The target is a C-type lysozyme inhibitor domain-containing protein from Alphaproteobacteria, possibly just one domain of it.

Target sequence: MSGFAAVALMLGLGLPAAANAEGARIVFDCTGADGTITRFVVAPVETDATGKGPIRVIFSGKTYDGVAASNRGPFQFGTEAEHFALLIEGEADGGGLKAQLHHATATASTLTPFTCETDI

Starting nanobody, numbered sequentially along the chain: EVQLVESGGGLVRAGGSLRLSCAASLRTSNGTIIAMGWFRQDPGKEREFVAAIFRRSGSTSYPDSVKGRFTISKDNARNAVYLQMNNLKPEDTAVYYCAVYVYDPETDKSYRYWGQGTQVTVSS

The predicted pose of the binder on its target:
Amino acid sequence: MSGFAAVALMLGLGLPAAANAEGARIVFDCTGADGTITRFVVAPVETDATGKGPIRVIFSGKTYDGVAASNRGPFQFGTEAEHFALLIEGEADGGGLKAQLHHATATASTLTPFTCETDI
Amino acid sequence: EVQLVESGGGLVRAGGSLRLSCAASLRTSNGTIIAMGWFRQDPGKEREFVAAIFRRSGSTSYPDSVKGRFTISKDNARNAVYLQMNNLKPEDTAVYYCAVYVYDPETDKSYRYWGQGTQVTVSS
Repeated sequence: MSGFAAVALMLGLGLPAAANAEGARIVFDCTGADGTITRFVVAPVETDATGKGPIRVIFSGKTYDGVAASNRGPFQFGTEAEHFALLIEGEADGGGLKAQLHHATATASTLTPFTCETDI
Repeated sequence: EVQLVESGGGLVRAGGSLRLSCAASLRTSNGTIIAMGWFRQDPGKEREFVAAIFRRSGSTSYPDSVKGRFTISKDNARNAVYLQMNNLKPEDTAVYYCAVYVYDPETDKSYRYWGQGTQVTVSS
């Protein structure tokens, strides 16, 4: 029983993990006040059933290490010098998700409002 | 390639209404339309965001300057977006541009494409 299960995984049919990574990740497309659309891709690293734990976030062409409090955030990510938190605040007036991005450096802290949609 | 066809601009008196239309064609593009929207521009100024609508959810976003007066809507079957503009003011005079946002899975990026623009003139 055990030996053939391992061989089946070697054939690649059980390992389109890259193809199924889309089903594990959470995509937020967020409209800012200036009409830009920014994508946040939250990829779990080692999260529990509620989505809490280590994540990676793809944002603005960069990949950051981070942590999620749940599948609906907050999602904290960044570097020692530059920290981000994506906060999901509920429903927006036009539908979708009301959100804010907290961006902090040693000298500045901003909150940027977004209206987002997600694939979950 | 992405092609945009705009219509509906014109001259209207203050307090009046106009409806702008835009249809997008994604004929040979390697991407998916995720949203469509409208921007406007006065000569010598930067383009100003007016409205956006997500294709999948229909969620909308507006700046405070037009909220309550302008309504964006969509027709997914035609890849079209509409802007209903009510209670128009002289300050709404501008060239209005349709925008479409396309996610390209090959590059993992979203791109914004512009129409040619349509003039809206609101006389006092």

Every structure and every effect on binding described here is a computer prediction, and none has been measured.

The first round tries S61G in the nanobody's CDR2, and predicted affinity falls sharply. Ser61 packs against the target's Thr31, whereas with glycine the complex can no longer be modelled with confidence. Glycine removes the side chain and loosens the backbone, and either could be responsible. The starting sequence remains the working design.

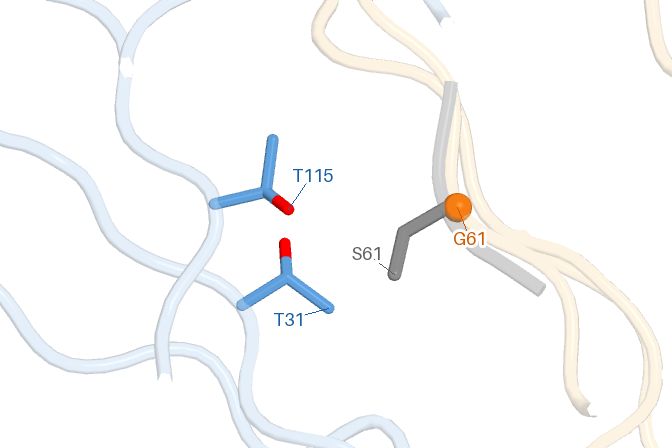
S61G near target Thr31 and Thr115, with the old side chain in gray, the new one in orange and the target's residues in blue. Only one of the repeated predictions is pictured each time, with dashes for its possible hydrogen bonds; the text counts only contacts that most of the models share.

With G58L, also in CDR2, predicted affinity falls. Gly58 only grazes the target's Gly94, and the leucine variant has no reliable placement on the target. The loop may need a backbone shape that glycine adopts easily, or it may lack room for a branched side chain. Gly58 stays.

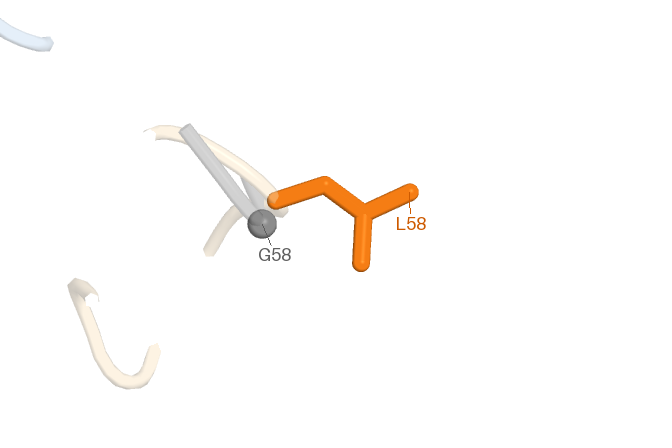
G58L, with no target residue close enough to be drawn.

Round three makes the CDR1 mutation I34A, which brings a large fall in predicted affinity. Ile34 makes only glancing contact with the target's Asp29, Ile37, Arg39 and Glu117, yet with alanine the binding geometry becomes uncertain. Such light contacts hardly explain the loss, so isoleucine may be supporting the nanobody's own loops.

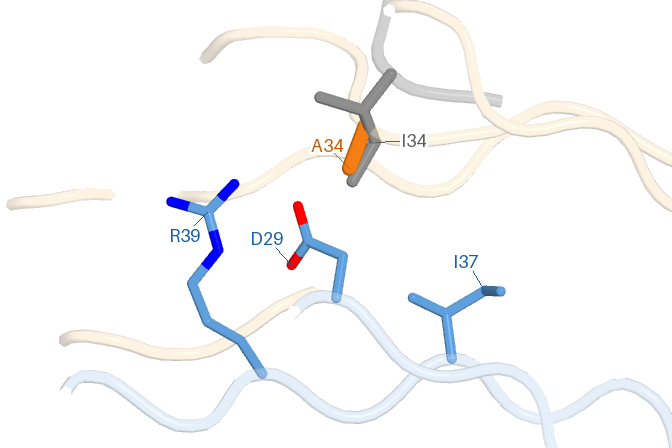
I34A beside target Asp29, Ile37 and Arg39.

Next is Y101L in CDR3, and predicted affinity falls steeply. Tyr101 hydrogen-bonds to the backbone of target Gly35 and packs against target Ile37. Leucine is hydrophobic but shorter, with no polar group on its side chain, and it yields no trustworthy model of the complex. The tyrosine is retained.

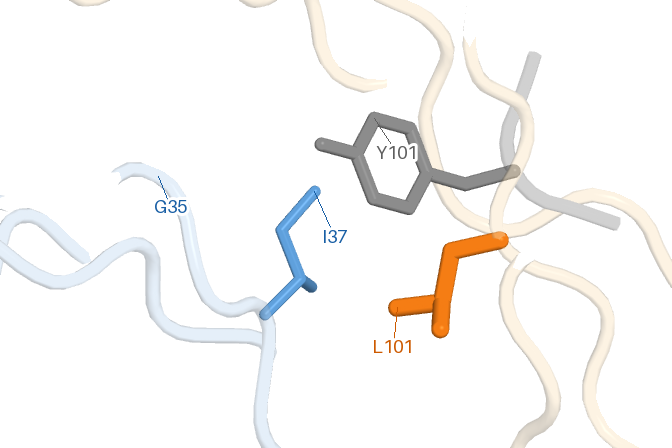
Y101L with target Gly35 and Ile37.

T60G, in CDR2, leaves predicted affinity about the same. Thr60 makes a backbone-to-backbone hydrogen bond with the target's Gly94, while Gly60 has no consistent contact. Elsewhere, the nanobody's Phe54 picks up packing against target Cys116, and its Arg56 against target Asp119. These gains may offset the loss, or the bond may matter little. The working design keeps Thr60.

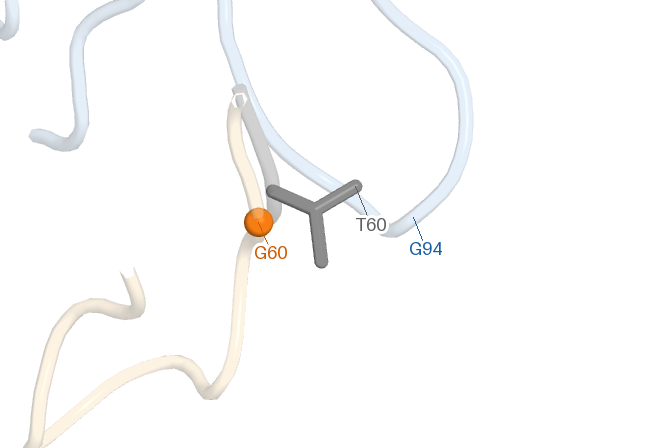
T60G next to target Gly94.

Round six returns to Tyr101 with Y101Q, and predicted affinity falls a long way. Glutamine can form hydrogen bonds, but no dependable arrangement emerges to replace tyrosine's contacts with target Gly35 and Ile37. Polarity alone seems insufficient, perhaps because a rigid ring both supplies a packing surface and holds the hydroxyl in position.

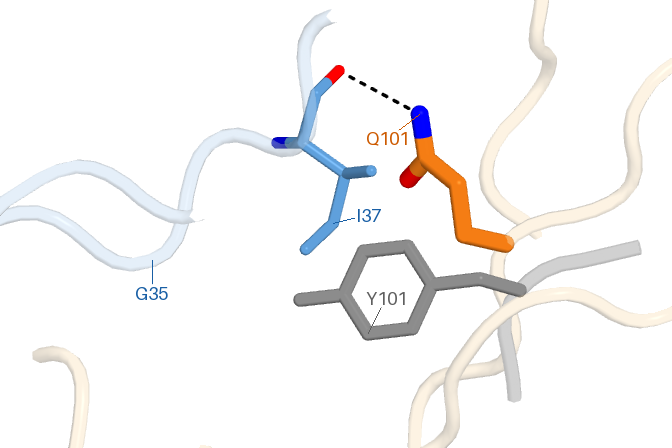
Y101Q with target Gly35 and Ile37.

The CDR3 mutation D108Q comes next, and predicted affinity rises sharply. Asp108 has no lasting contact with the target. Gln108 packs against target Ile58 and forms a backbone-to-backbone hydrogen bond with target Gly61, while its neighbor Lys109 now rests against target Ser60 and Gly61.

Aspartate has the same backbone atoms, so the new bond probably reflects a change in how the loop sits. A longer, uncharged side chain should lie more comfortably against hydrophobic isoleucine, and may let this part of CDR3 settle onto the target. D108Q enters the working design.

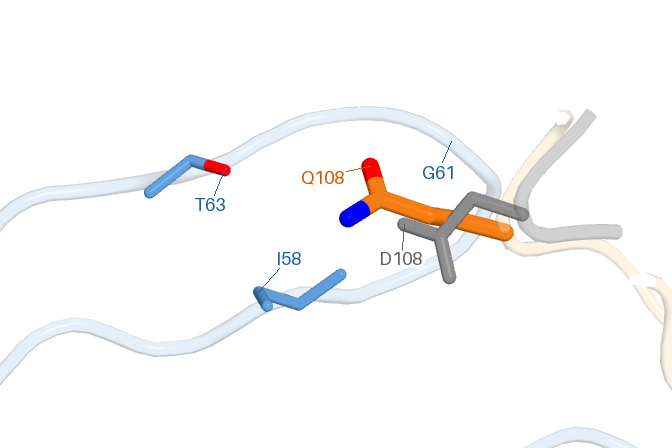
D108Q with target Ile58, Gly61 and Thr63, the old binder laid onto the new pose.

Round eight tries S59I in CDR2, and predicted affinity rises. In the working design, Ser59 hydrogen-bonds to the backbone of target Gly95. Isoleucine gives up that bond and packs against target Gly95, Gly96 and Glu117, while the nanobody's Thr60 loses its backbone bond to target Gly94. Glycines leave their backbone exposed, and covering it with a nonpolar side chain appears to be worth more here than the lost hydrogen bonds. S59I is carried forward alongside D108Q.

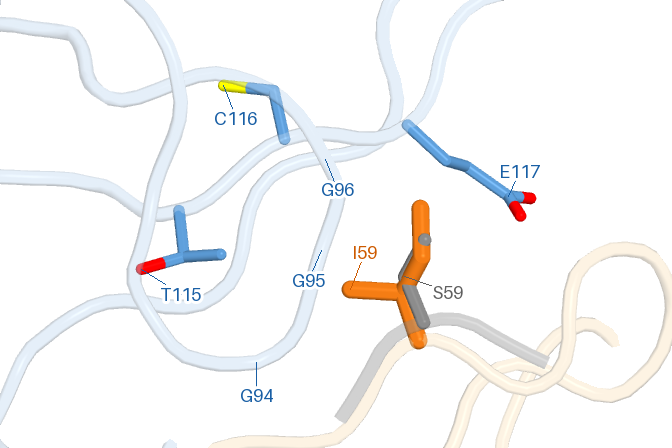
S59I among target Gly94, Gly95, Gly96, Thr115, Cys116 and Glu117.

A large fall in predicted affinity follows I34P in CDR1. Ile34 brushes the target's Asp29, Ile37 and Arg39, and proline keeps only the faint contacts with Asp29 and Arg39. The nanobody's Ala35 now packs on target Ile37, but its Arg112 loses a hydrogen bond to the backbone of target Gly35. Together with the alanine result, this suggests that isoleucine's bulk and backbone preference help position the residues around it, so Ile34 stays.

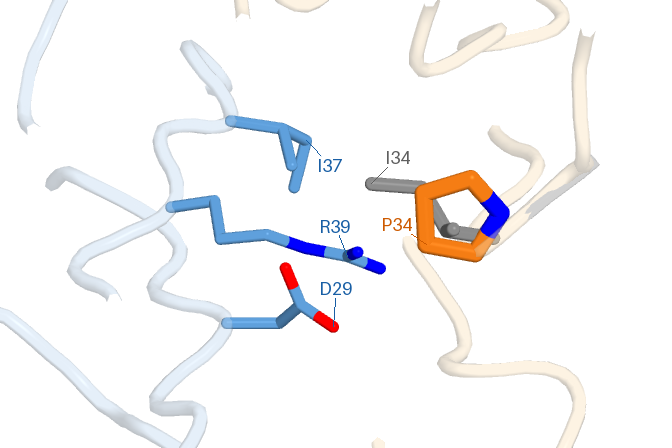
I34P beside target Asp29, Ile37 and Arg39.

Round ten reverses a charge in CDR3 with K109E, and predicted affinity is essentially unchanged. Lys109 packs against target Ser60 and Gly61, and glutamate keeps the contact with Ser60. Neither target residue is charged, which may be why the sign matters so little. The mutation is not adopted.

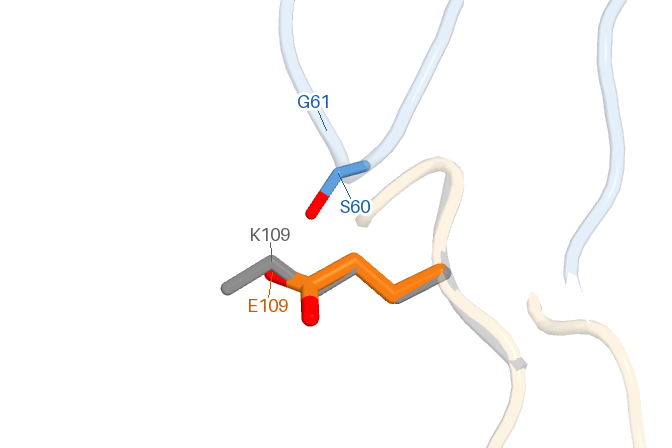
K109E next to target Ser60 and Gly61.

With T107N, nearby in CDR3, predicted affinity again holds steady. Threonine and asparagine both just skim the target's Gly61. Exchanging one small polar residue for another at the rim of the interface changes little, and the working design keeps Thr107.

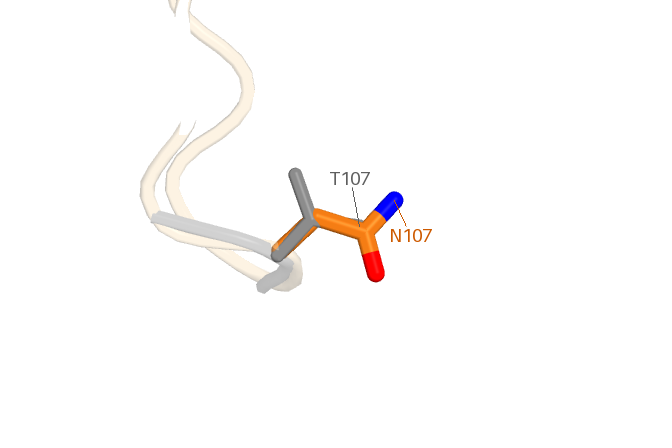
T107N, with no target residue near enough to be drawn.

Round twelve tests Y101A, and predicted affinity falls heavily. Alanine still touches target Ile37 but lacks tyrosine's hydrogen bond to the Gly35 backbone. The surroundings rearrange too: the nanobody's Ile34 and Ala35 now pack against Ile37, while its Phe54 loses that contact and its Ser61 loses target Thr31. Neighbors seem to fill in around the missing ring without replacing what it does.

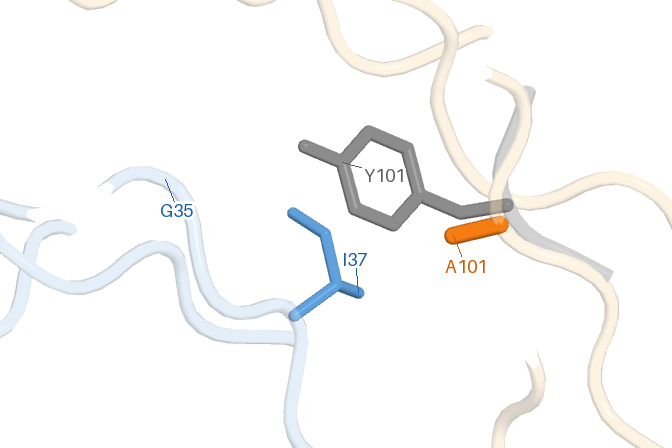
Y101A with target Gly35 and Ile37.

Y101L is then tried again, now alongside Gln108 and Ile59, and predicted affinity once more falls sharply. Tyrosine's contacts with target Gly35 and Ile37 give way to a complex that cannot be placed with any certainty, so the gains elsewhere do not compensate. The results with leucine, glutamine and alanine all fit a need for ring and hydroxyl together, although none separates their contributions.

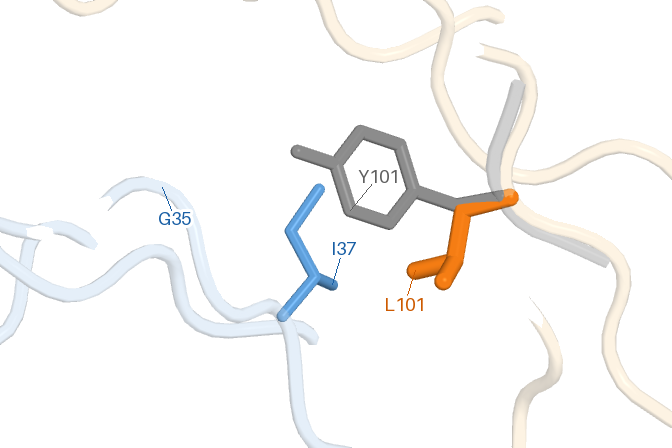
Y101L in the updated working design, with target Gly35 and Ile37.

In round fourteen, the CDR3 mutation S110K makes predicted affinity fall steeply. Ser110 lightly touches the target's Ile37, Thr38 and Arg39. Lysine adds a hydrogen bond to the Ile37 backbone, but the nanobody's Gln108 loses its backbone bond to target Gly61, and its Lys109 comes away from target Ser60 and Gly61. A long, positive side chain near target Arg39 may displace the loop, undoing contacts that arrived with D108Q. The mutation is discarded.

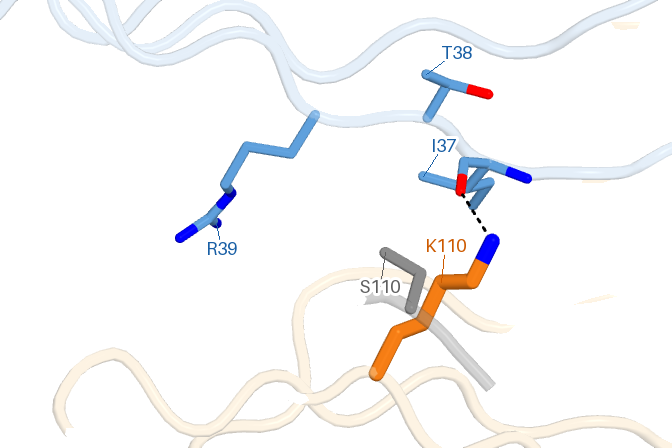
S110K beside target Ile37, Thr38 and Arg39.

Predicted affinity also falls with Y103D in CDR3. Tyr103 packs against the target's Arg39, and aspartate keeps that contact while adding a salt bridge. The nanobody's Ile34 and Ala35 gain packing on target Ile37, but its Arg112 loses the bond to target Gly35. An exposed salt bridge often yields little because both charges must shed water, and an aromatic ring may be the better partner for this arginine. Tyr103 stays.

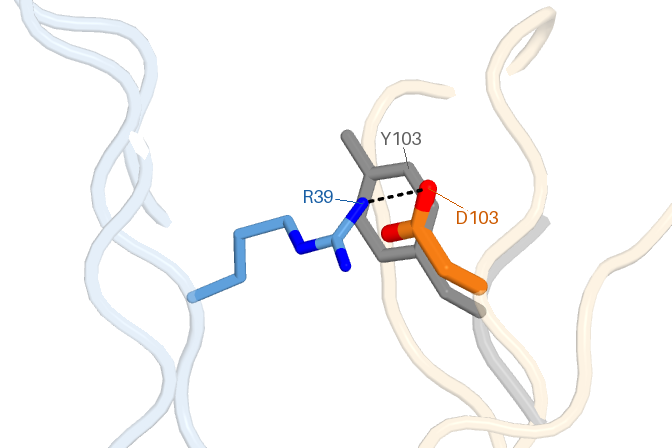
Y103D with target Arg39.

Round sixteen makes S57A in CDR2, and predicted affinity falls. Ser57 packs against the target's Glu117 and hydrogen-bonds to it through both backbone and side chain, whereas alanine keeps only the backbone bond. The nanobody's Ser61 also loses target Thr31, and its Arg112 loses the bond to target Gly35. New packing of its Ile34 on target Ile37 and its Phe54 on Thr31 does not make up the difference. The serine hydroxyl probably helps anchor CDR2, and it is retained.

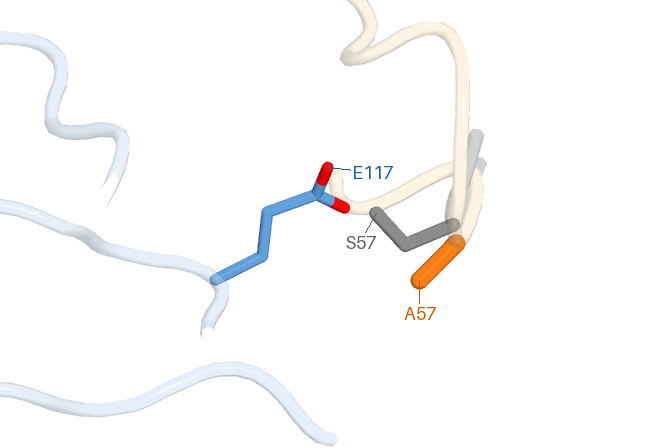
S57A with target Glu117.

Position 110 is revisited with S110V, and predicted affinity rises. Where serine only brushes target Ile37, Thr38 and Arg39, valine packs against Ile37 and Thr38, with no contacts lost elsewhere. Valine is compact, nonpolar and suited to an extended backbone, so it plausibly fits against this target strand without the disruption seen with lysine. S110V joins the working design.

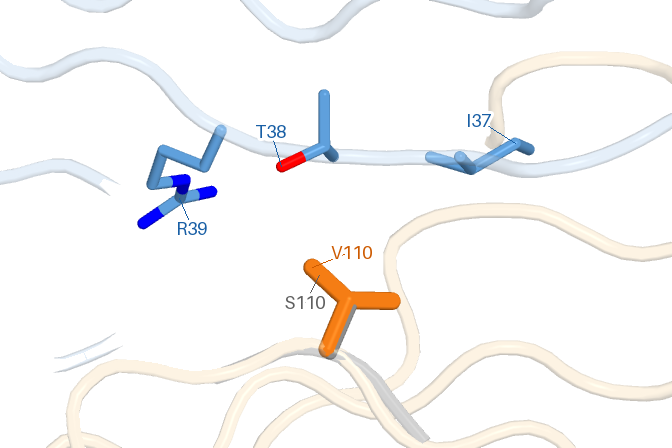
S110V beside target Ile37, Thr38 and Arg39.

Round eighteen repeats K109E with Val110 in place, and predicted affinity barely moves. As before, lysine packs against target Ser60 and Gly61, and glutamate against Ser60 alone. The position still appears indifferent to the sign of its charge, and Lys109 stays.

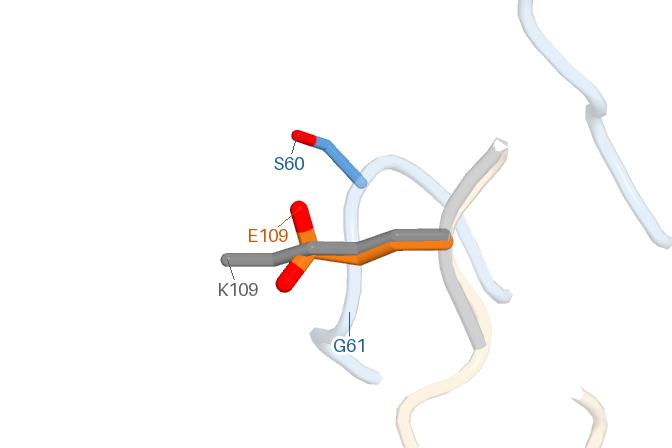
K109E in the Val110 background, next to target Ser60 and Gly61.

The best design overall carries S59I, D108Q and S110V. Its predicted affinity is far above that of the starting nanobody, and its interface is modelled with confidence.

Final sequence: EVQLVESGGGLVRAGGSLRLSCAASLRTSNGTIIAMGWFRQDPGKEREFVAAIFRRSGITSYPDSVKGRFTISKDNARNAVYLQMNNLKPEDTAVYYCAVYVYDPETQKVYRYWGQGTQVTVSS

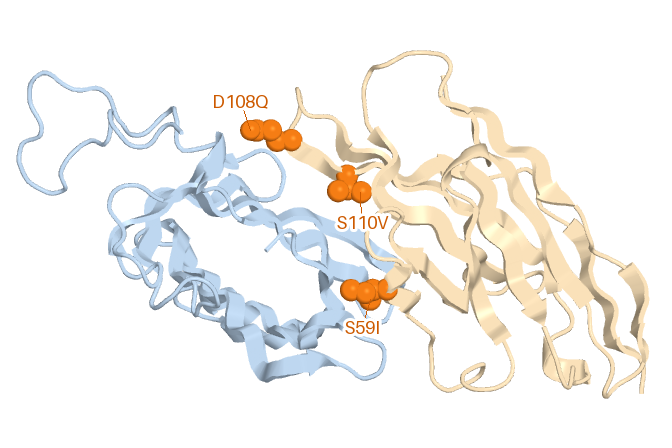
The whole final complex, with the target in pale blue, the binder in pale orange and the side chains that differ from the start as orange spheres.

The predictions favor a binder that covers the target from Asp29 to Arg39 with largely aromatic and nonpolar side chains. On the nanobody, that means tyrosine at 101 to reach the target's Gly35 backbone and Ile37, tyrosine at 103 against Arg39, and a compact hydrophobic residue such as valine at 110 against Ile37 and Thr38. The nanobody's Phe39, Phe49, Phe54 and Arg112 also contact this stretch, although they were never varied.

Around the target's Glu117, the modelled interface uses a small hydroxyl at nanobody position 57 and a salt bridge from the untested Arg56, with isoleucine at 59 covering target Gly95 and Gly96. Toward target Ile58 and Gly61, neutral glutamine at 108 is strongly favored over aspartate. Nanobody positions 60, 107 and 109 tolerate the replacements tried.

The predictions argue against replacing the nanobody's Tyr101 with a smaller residue, changing Ile34 to alanine or proline, stripping the side chain from Ser61 or the hydroxyl from Ser57, and placing leucine at 58, aspartate at 103 or lysine at 110. On this target they favor close packing that preserves the neighboring contacts over an added hydrogen bond or salt bridge that disturbs them.